The target was a MarR family winged helix-turn-helix transcriptional regulator from an unclassified Bartonella.

Target sequence: MNKNINPMSSFAISLFRAHQALMDCGEAIANKHDMSAARWKFLGALALAQAPLTVPQIAQDMGLTRQAVQRLADEMNELLYVEVHINPIHKRSKLYSLTRLGEELYNRINDDWLKIAEQLQAKFSPQEVSQSINNLDKFCKAFEDLAK

Starting minibinder: SDVTPEERAEFEARMEEARRRKRRIRRLVDELERRGMSPSELRQFYKQLARLEEFLRQIESAPPTADVPALLKLFFRAADKYERLVLEALAAQ

Here is the predicted structure of the unmutated complex.
């Protein structure tokens, strides 16, 4: 019946749909706090990091361009959610971390996500979630290797 | 040099405290591995540990003009937060 649809093409289409649904959900959550999904993602990179980070490090963690991350860092610093520090090794490569206000904001946004995550946990077994993570990791690795 | 022997001794003591904290946190993360934490989760813990260790190395290599006391304060804040996360993960194993 689906003779013209490669299973990997079906997987990719489903992945794009799942990605868009997650992004829409993330934007809706962030907007309740006067934030964009991009700003939430930036806060998350710093909140989950266990050290102050440079722009290249944040960009790598979040899959964003350095230019986009620099703009976010400047914006969030102006809003007092992020603080800037001199990098002890590379004076031109600033270090960023959350202020107390930034941590509090991230926690409020993250709490809203956790409510959704609890509802999702009721719909999926732990085994289903773990297997999905493993499959997505395998796909990402395979695609990265082919792009070389 | 404007650095007194007392100031140098205090700096060295605080650096050694930071190194001890890093070593303790590494031991706790290694315990997650011994308790069988999934490879995917464990990779994230080691990635964050490596970042903490690199930050301390940067402080150790800081030029004389750097505000090392302020940087160490950031290091300890990050280390306290991370150690709490590791301890919570250990409790869940």
């Amino acid at each position: 019946m689906n003779k013209n649809i490669n299973p990997m093409s079906s997987f990719a289409i489903s992945l794009f749909r799942a990605h868009q649904a997650l992004m829409d959900c993330g934007e809706a959550i962030a907007n309740k706090h006067d934030m964009s999904a991009a700003r939430w993602k930036f806060l998350g990179a710093l909140a989950l990091a266990q050290a102050p980070l440079t722009v290249p490090q944040i960009a790598q963690d979040m899959g964003l361009t350095r230019q986009a991350v620099q703009r976010l860092a400047d914006e969030m610093n102006e809003l007092l959610y992020v603080e800037v520090h001199i990098n002890p090794i590379h004076k031109r490569s600033k270090l960023y971390s959350l202020t107390r206000l930034g941590e509090e904001l991230y926690n409020r946004i993250n709490d809203d996500w956790l409510k959704i995550a609890e509802q999702l946990q009721a719909k999926f077994s732990p085994q289903e979630v773990s297997q999905s993570i493993n499959n997505l990791d395998k796909f990402c690795k395979a695609f990265e290797d082919l792009a070389k | 040099s404007d650095v007194t022997p007392e100031e140098r001794a205090e700096f060295e003591a605080r650096m050694e405290e930071a190194r001890r904290r890093k070593r303790r946190i590494r031991r706790l993360v290694d315990e997650l591995e011994r308790r069988g934490m999934s490879p995917s989760e464990l990779r994230q813990f080691y990635k964050q540990l490596a970042r903490l260790e690199e930050f301390l190395r940067q402080i150790e290599s800081a030029p004389p003009t750097a505000d090392v006391p302020a940087l160490l304060k950031l290091f300890f804040r990050a280390a306290d937060k991370y150690e709490r996360l590791v301890l919570e993960a250990l409790a869940a194993q």

All structures and binding effects here were computed, and none was measured.

In the first trial, Ala78 to Phe, introduced into the binder's third helix, gave a greatly improved predicted affinity. The alanine had only grazed the target's Gln50 and Ala51. The phenyl ring reached across the target loop from Ala49 through Pro52 and on to Ser97, while binder Lys81 gained a hydrogen bond to the backbone of target Ala49. The ring probably filled space that a methyl group had left empty. This variant became the current lead.

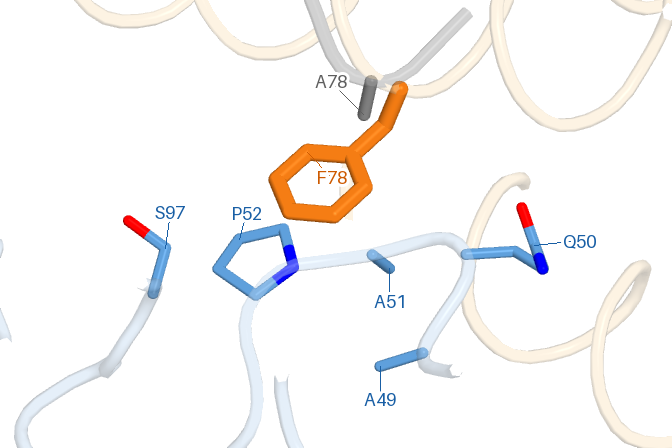
Ala78 to Phe beside target Ala49, Gln50, Ala51, Pro52 and Ser97, with the old side chain gray, the new one orange and the target's residues blue. Here and below, any dashes link polar atoms that lie close in one sampled model; the discussion ignores those that don't recur across predictions.

The next mutation, Lys47 to Pro in the second helix, weakened predicted affinity. The lysine had formed a salt bridge with target Asp61, whereas proline made no lasting contact. Proline also lacks the backbone hydrogen that a helix uses for bonding, so both the lost charge and local strain may have counted. The lead kept its lysine.

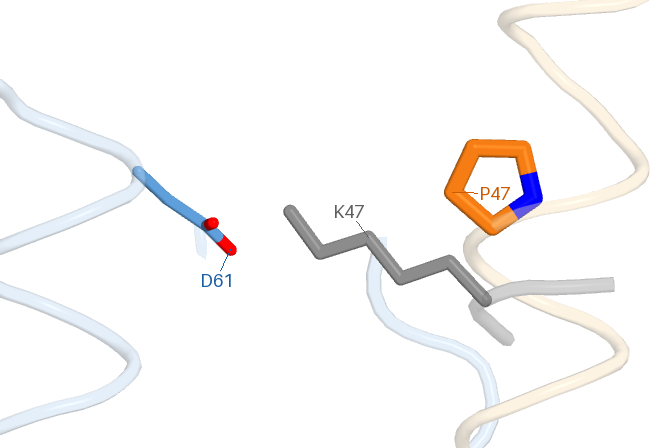
Lys47 to Pro, with target Asp61.

One turn along that helix, the Arg51 to Ser variant was modelled to bind less tightly than the current lead, and was dropped. Arginine had done two jobs, lying against target Leu53 and Gln57 and pairing its charge with Asp61. Serine, short and neutral, merely brushed target Ala49 and Ala51. Nearby, binder Lys81 traded its hydrogen bonds to the target backbone for a salt bridge with Glu103, which apparently did not make up the loss.

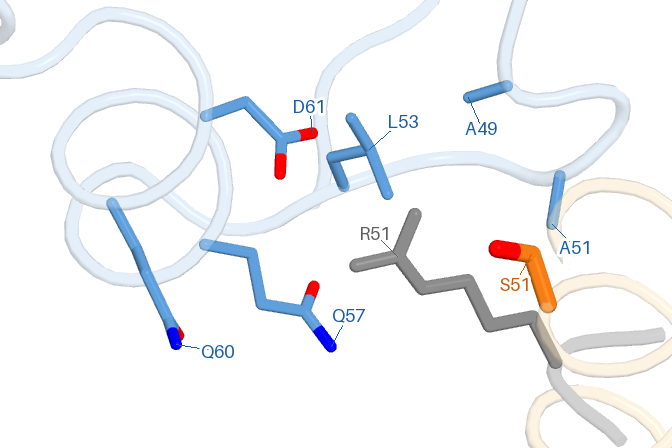
Arg51 to Ser, with target Ala49, Ala51, Leu53, Gln57 and Asp61.

Then Lys47 to Tyr and Leu52 to Met were tried together, and predicted binding held roughly steady. Tyrosine gave up the salt bridge but still hydrogen-bonded to target Asp61, and rested against both that residue and Ala49. Methionine, like the leucine before it, hardly met the target. So a charge at 47 seemed dispensable when other contacts replaced it, although the paired mutations and some shuffled hydrogen bonds nearby made that uncertain. Neither was kept.

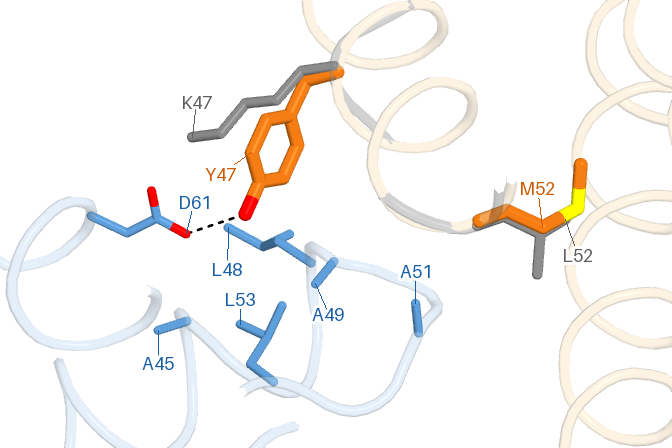
Lys47 to Tyr and Leu52 to Met, with the old binder laid onto the new pose near target Ala49, Ala51 and Asp61.

Back in the third helix, Leu74 to Asp with Arg77 to Met gave a severely compromised predicted affinity, and no reliable complex emerged. In the lead, Leu74 sat against target Pro52 and His85, and Arg77 formed a salt bridge with Glu83. The pair put a charge where a hydrocarbon had fitted and removed one that had a partner. Either could have been responsible, and both were discarded.

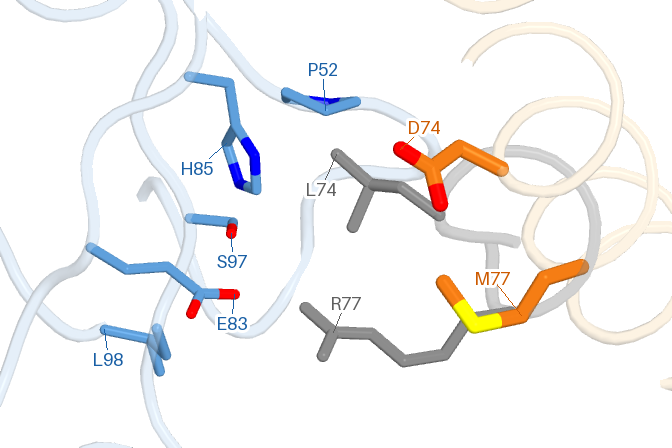
Leu74 to Asp and Arg77 to Met, with target Pro52, Glu83 and His85.

Further along that helix, Tyr82 to Arg sharply weakened predicted affinity and was also set aside. Both side chains leaned on target Gln50, and the visible loss was the hydrogen bond from binder Lys81 to the backbone of target Ala49. That seemed little for so large a drop. Perhaps a flexible, charged chain supported this corner less well than a ring.

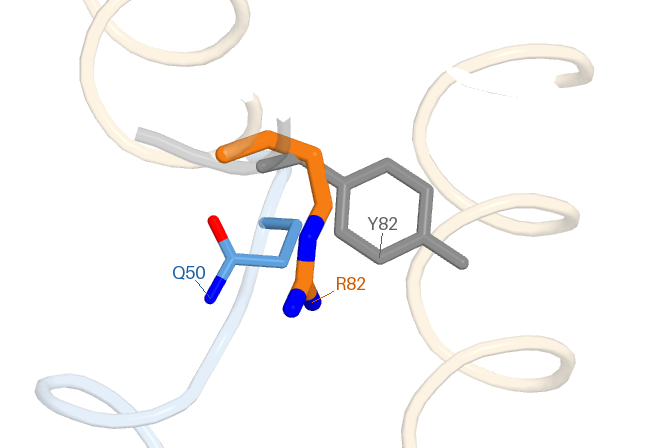
Tyr82 to Arg, with target Gln50.

The variant carrying Glu54 to Gln and Pro63 to Tyr was predicted to bind more tightly than the current lead, and replaced it. Position 54, in the second helix, only skimmed target Gln57 before and after. Pro63, in the loop that follows, had touched target Pro88; the tyrosine found no stable partner, and binder Ala62 took over that contact. Binder Gln48 moved its hydrogen bond from the backbone of target Gln50 to that of Leu48, and Lys81 left the target backbone for Glu103. These contacts did not clearly explain the gain, and neither mutation could be credited alone.

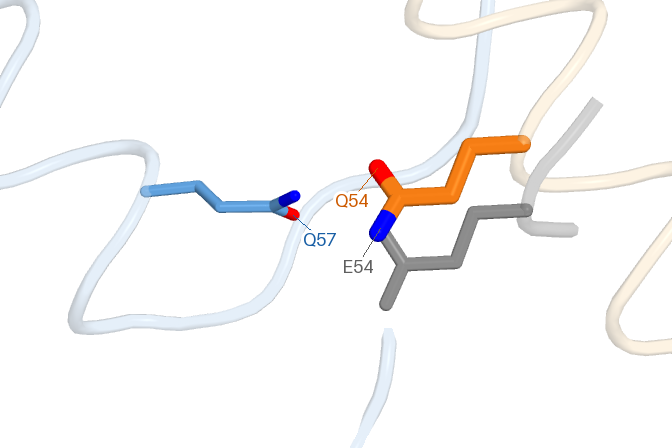
Glu54 to Gln, with target Gln57.

Next came Leu52 to Asn with Gln58 to Ile, both in the second helix, and modelled binding fell steeply. No trustworthy pose was found. Leu52 had been at the fringe of target Gln50 and Ala51, while Gln58 had rested on Ile89. The mutation at 58 disturbed the firmer contact, but this trial could not separate the two, and the lead stood.

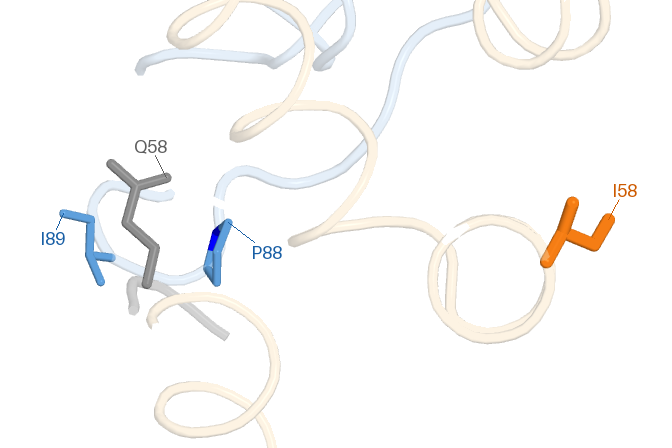
Gln58 to Ile, with the variant laid onto the earlier design's pose beside target Pro88 and Ile89.

Introduced by itself, Tyr82 to Phe lowered predicted affinity and was not taken up. Only a hydroxyl group was removed, and the ring still lay against target Gln50. The contacts offered no explanation for the decline.

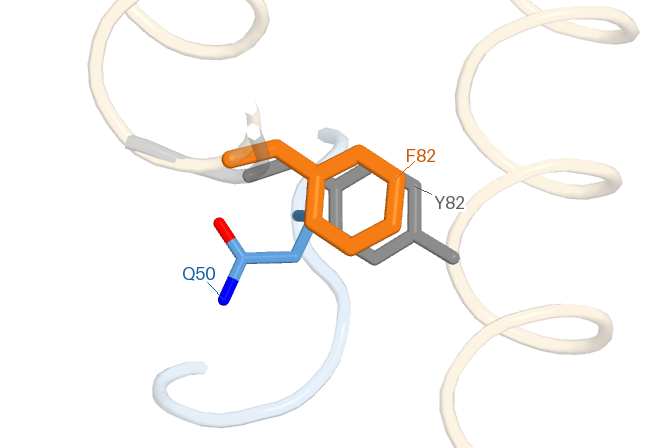
Tyr82 to Phe, with target Gln50.

Next door, Lys81 to Arg left predicted affinity about as it was. Both residues formed a salt bridge with target Glu103, which suggested that either long, positive side chain could serve in this setting. The lead retained lysine.

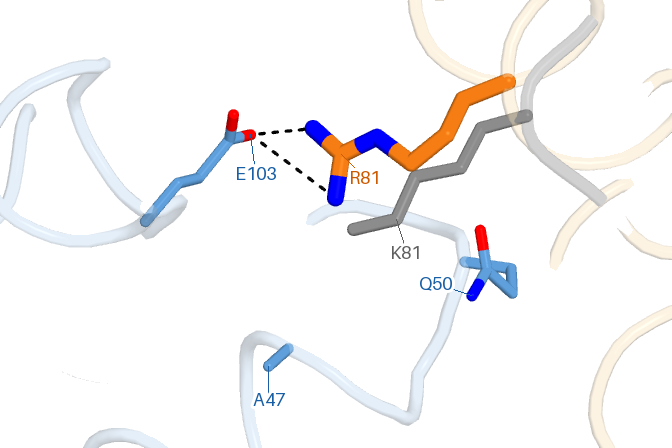
Lys81 to Arg, with target Ala47, Gln50 and Glu103.

The variant combining Lys81 to Arg with Tyr82 to Phe was predicted to bind far less tightly than the current lead, and was dropped. The salt bridge to target Glu103 and the ring's contact with Gln50 both survived, so again the contacts did not show why. What I take from it is that a mutation harmless alone could deepen the predicted cost of its neighbor.

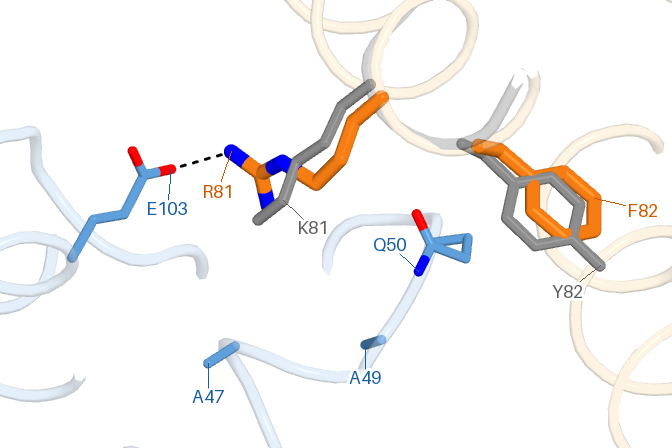
Lys81 to Arg and Tyr82 to Phe, with target Ala47, Ala49, Gln50 and Glu103.

When Arg43 to Asn and Phe55 to Ala were tried in the second helix, computed binding dropped heavily and the binder had no dependable placement. Arg43 had been paired with target Asp137, and Phe55 had covered Pro52 and Leu95. Alanine could hardly fill the space of a ring on that nonpolar patch, but a charge pair was removed too, so the cause stayed open. Neither mutation was kept.

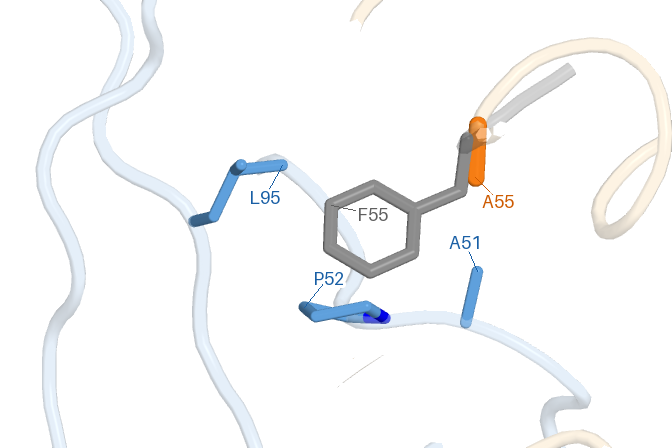
Phe55 to Ala, with target Ala51, Pro52 and Leu95.

Introducing Arg51 to Lys with Leu71 to Arg greatly reduced predicted affinity, again without a credible complex. Lysine preserved the charge that had faced target Asp61, though not arginine's length or the flat tip available for packing near Leu53. In the third helix, Leu71 had lain on target Pro88, a nonpolar ring with nothing to offer a charge. Either change might have done the damage, and the lead was unchanged.

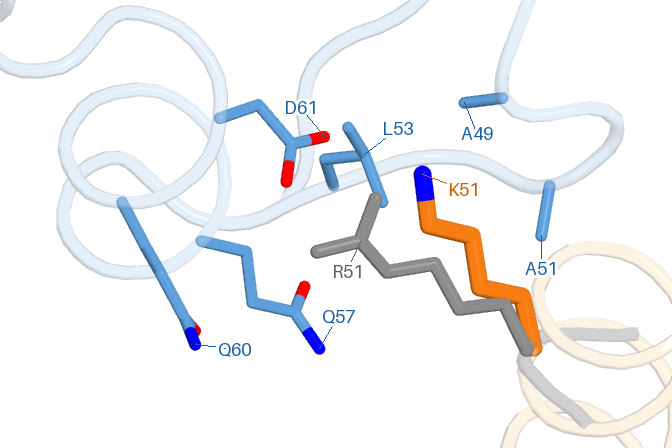
Arg51 to Lys, with the variant laid onto the earlier design's pose near target Leu53, Gln57 and Asp61.

Leu52 to Asn together with Tyr82 to Phe improved predicted affinity, and this pair became part of the current lead. Where leucine had scarcely reached the target, asparagine hydrogen-bonded to the backbone of Gln50. Phe82 still lay against that glutamine and now bonded to it through its own backbone. Binder Gln48 also returned to the Gln50 backbone and settled against target Ala49, and binder Arg51 added packing on Gln57. The salt bridges from binder Arg43 to Asp137 and from Lys81 to Glu103 were lost.

Remember that Phe82 alone had lowered predicted affinity in the same lead. Adding Asn52 therefore turned a loss into a gain, plausibly by completing a set of hydrogen bonds around target Gln50. Whether it would have helped alongside the original tyrosine was not isolated.

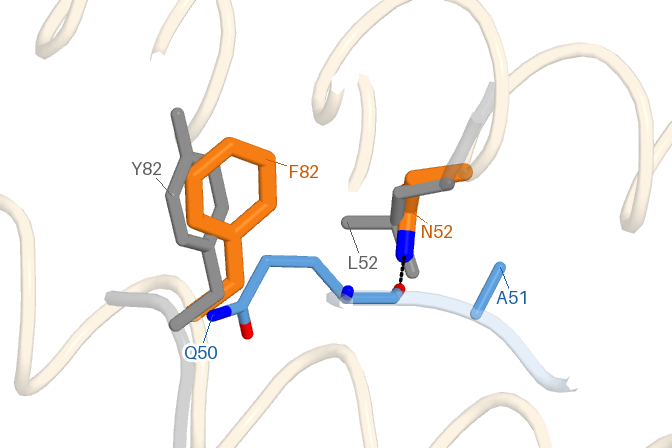
Leu52 to Asn and Tyr82 to Phe, with target Gln50 and Ala51.

The variant with Gln58 to Ile and Ser61 to Arg was expected to bind much less tightly than this lead, and yielded no convincing pose. Both positions faced target Ile89 from the end of the second helix, the glutamine pressing on it and the serine only just reaching it. A bulky arginine might have crowded the spot, or isoleucine might have fitted badly. Both were left behind.

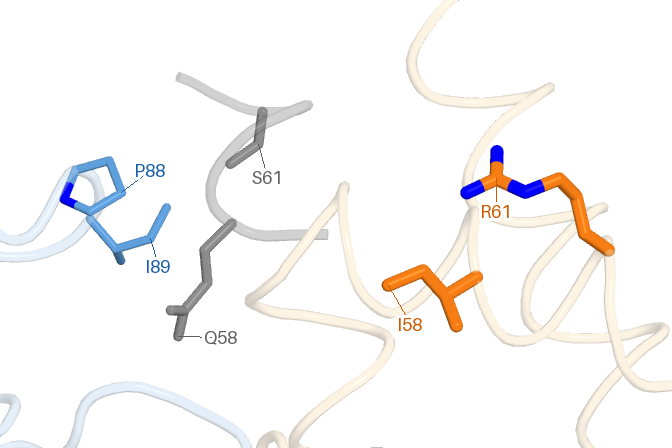
Gln58 to Ile and Ser61 to Arg, with the variant laid onto the earlier design's pose beside target Pro88 and Ile89.

Gln58 to Ile was then tried alone; predicted binding plunged, no reliable pose remained, and the lead kept its glutamine. This mutation was thus sufficient for the loss, and was the likely cause in the earlier pairs containing it. You might expect isoleucine to suit target Ile89, but it branches close to the backbone and is shorter than glutamine. Shape and reach probably mattered more here than hydrophobicity.

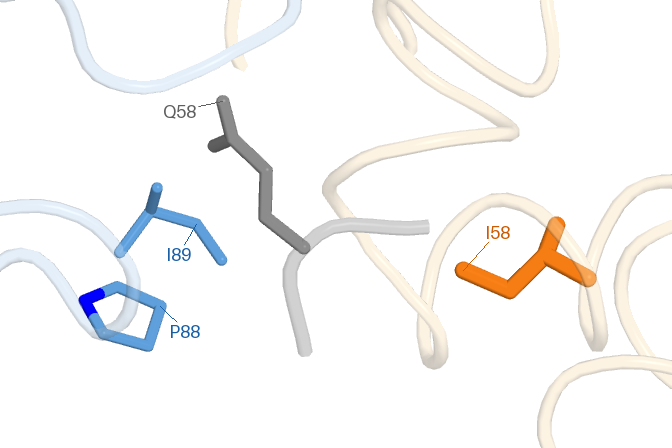
Gln58 to Ile, with the variant laid onto the earlier design's pose next to target Pro88 and Ile89.

Introduced together, Gln58 to Ile and Tyr63 to Pro gave a far weaker predicted affinity and were not retained. Tyr63 had no settled contact, and this mutation restored the proline that originally touched target Pro88. The complex still could not be placed with confidence, so the original loop residue did not appear to compensate for losing Gln58 against target Ile89.

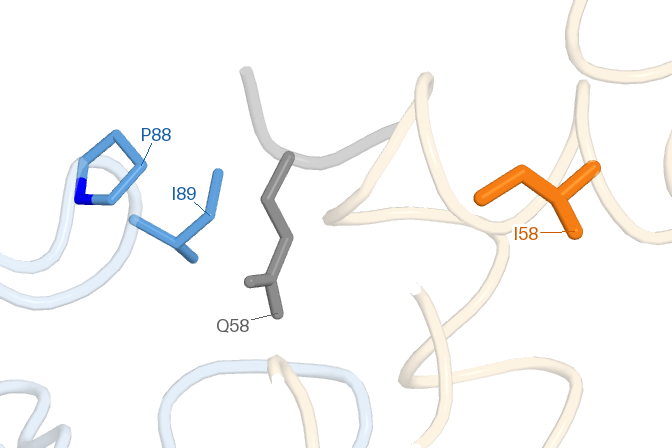
Gln58 to Ile, with the variant laid onto the earlier design's pose by target Pro88 and Ile89.

The best design overall therefore carried Leu52 to Asn, Glu54 to Gln, Pro63 to Tyr, Ala78 to Phe and Tyr82 to Phe. It was predicted to bind far better than the starting binder, with a confidently modelled interface.

Final sequence: SDVTPEERAEFEARMEEARRRKRRIRRLVDELERRGMSPSELRQFYKQLARNEQFLRQIESAYPTADVPALLKLFFRFADKFERLVLEALAAQ

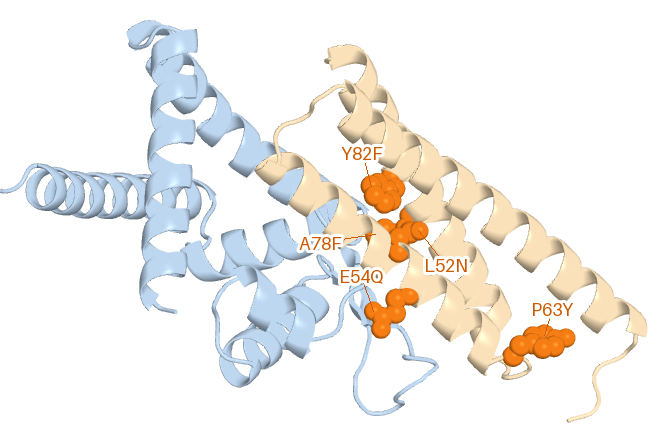
The whole final complex, with the target pale blue, the binder pale orange and the side chains that differ from the start as orange spheres.

So what did this target want from a binder? Above all, the predictions favored covering its loop from Ala49 to Pro52. A large aromatic at binder position 78 gave the clearest gain, with Phe55 and Leu74 supplying nonpolar contact around target Pro52. Target Gln50 suited hydrogen-bonding partners, Gln48 and Asn52, along with a ring at 82, where phenylalanine was favored only in the company of Asn52. Beside it, Lys81 ended up bonded to the backbone of target Ala47 and Ala49.

Around that center, the predictions favored a long, positive Arg51 and a residue at 47 able to bond with target Asp61. They also kept Arg77 opposite target Glu83, Leu71 on Pro88 and the unbranched Gln58 on Ile89. They argued against proline at 47, serine at 51, arginine at 82 and isoleucine at 58. Less certainly, since these changes came only in pairs, they warned against shrinking Phe55, neutralizing Arg77 or placing charges at 71 and 74.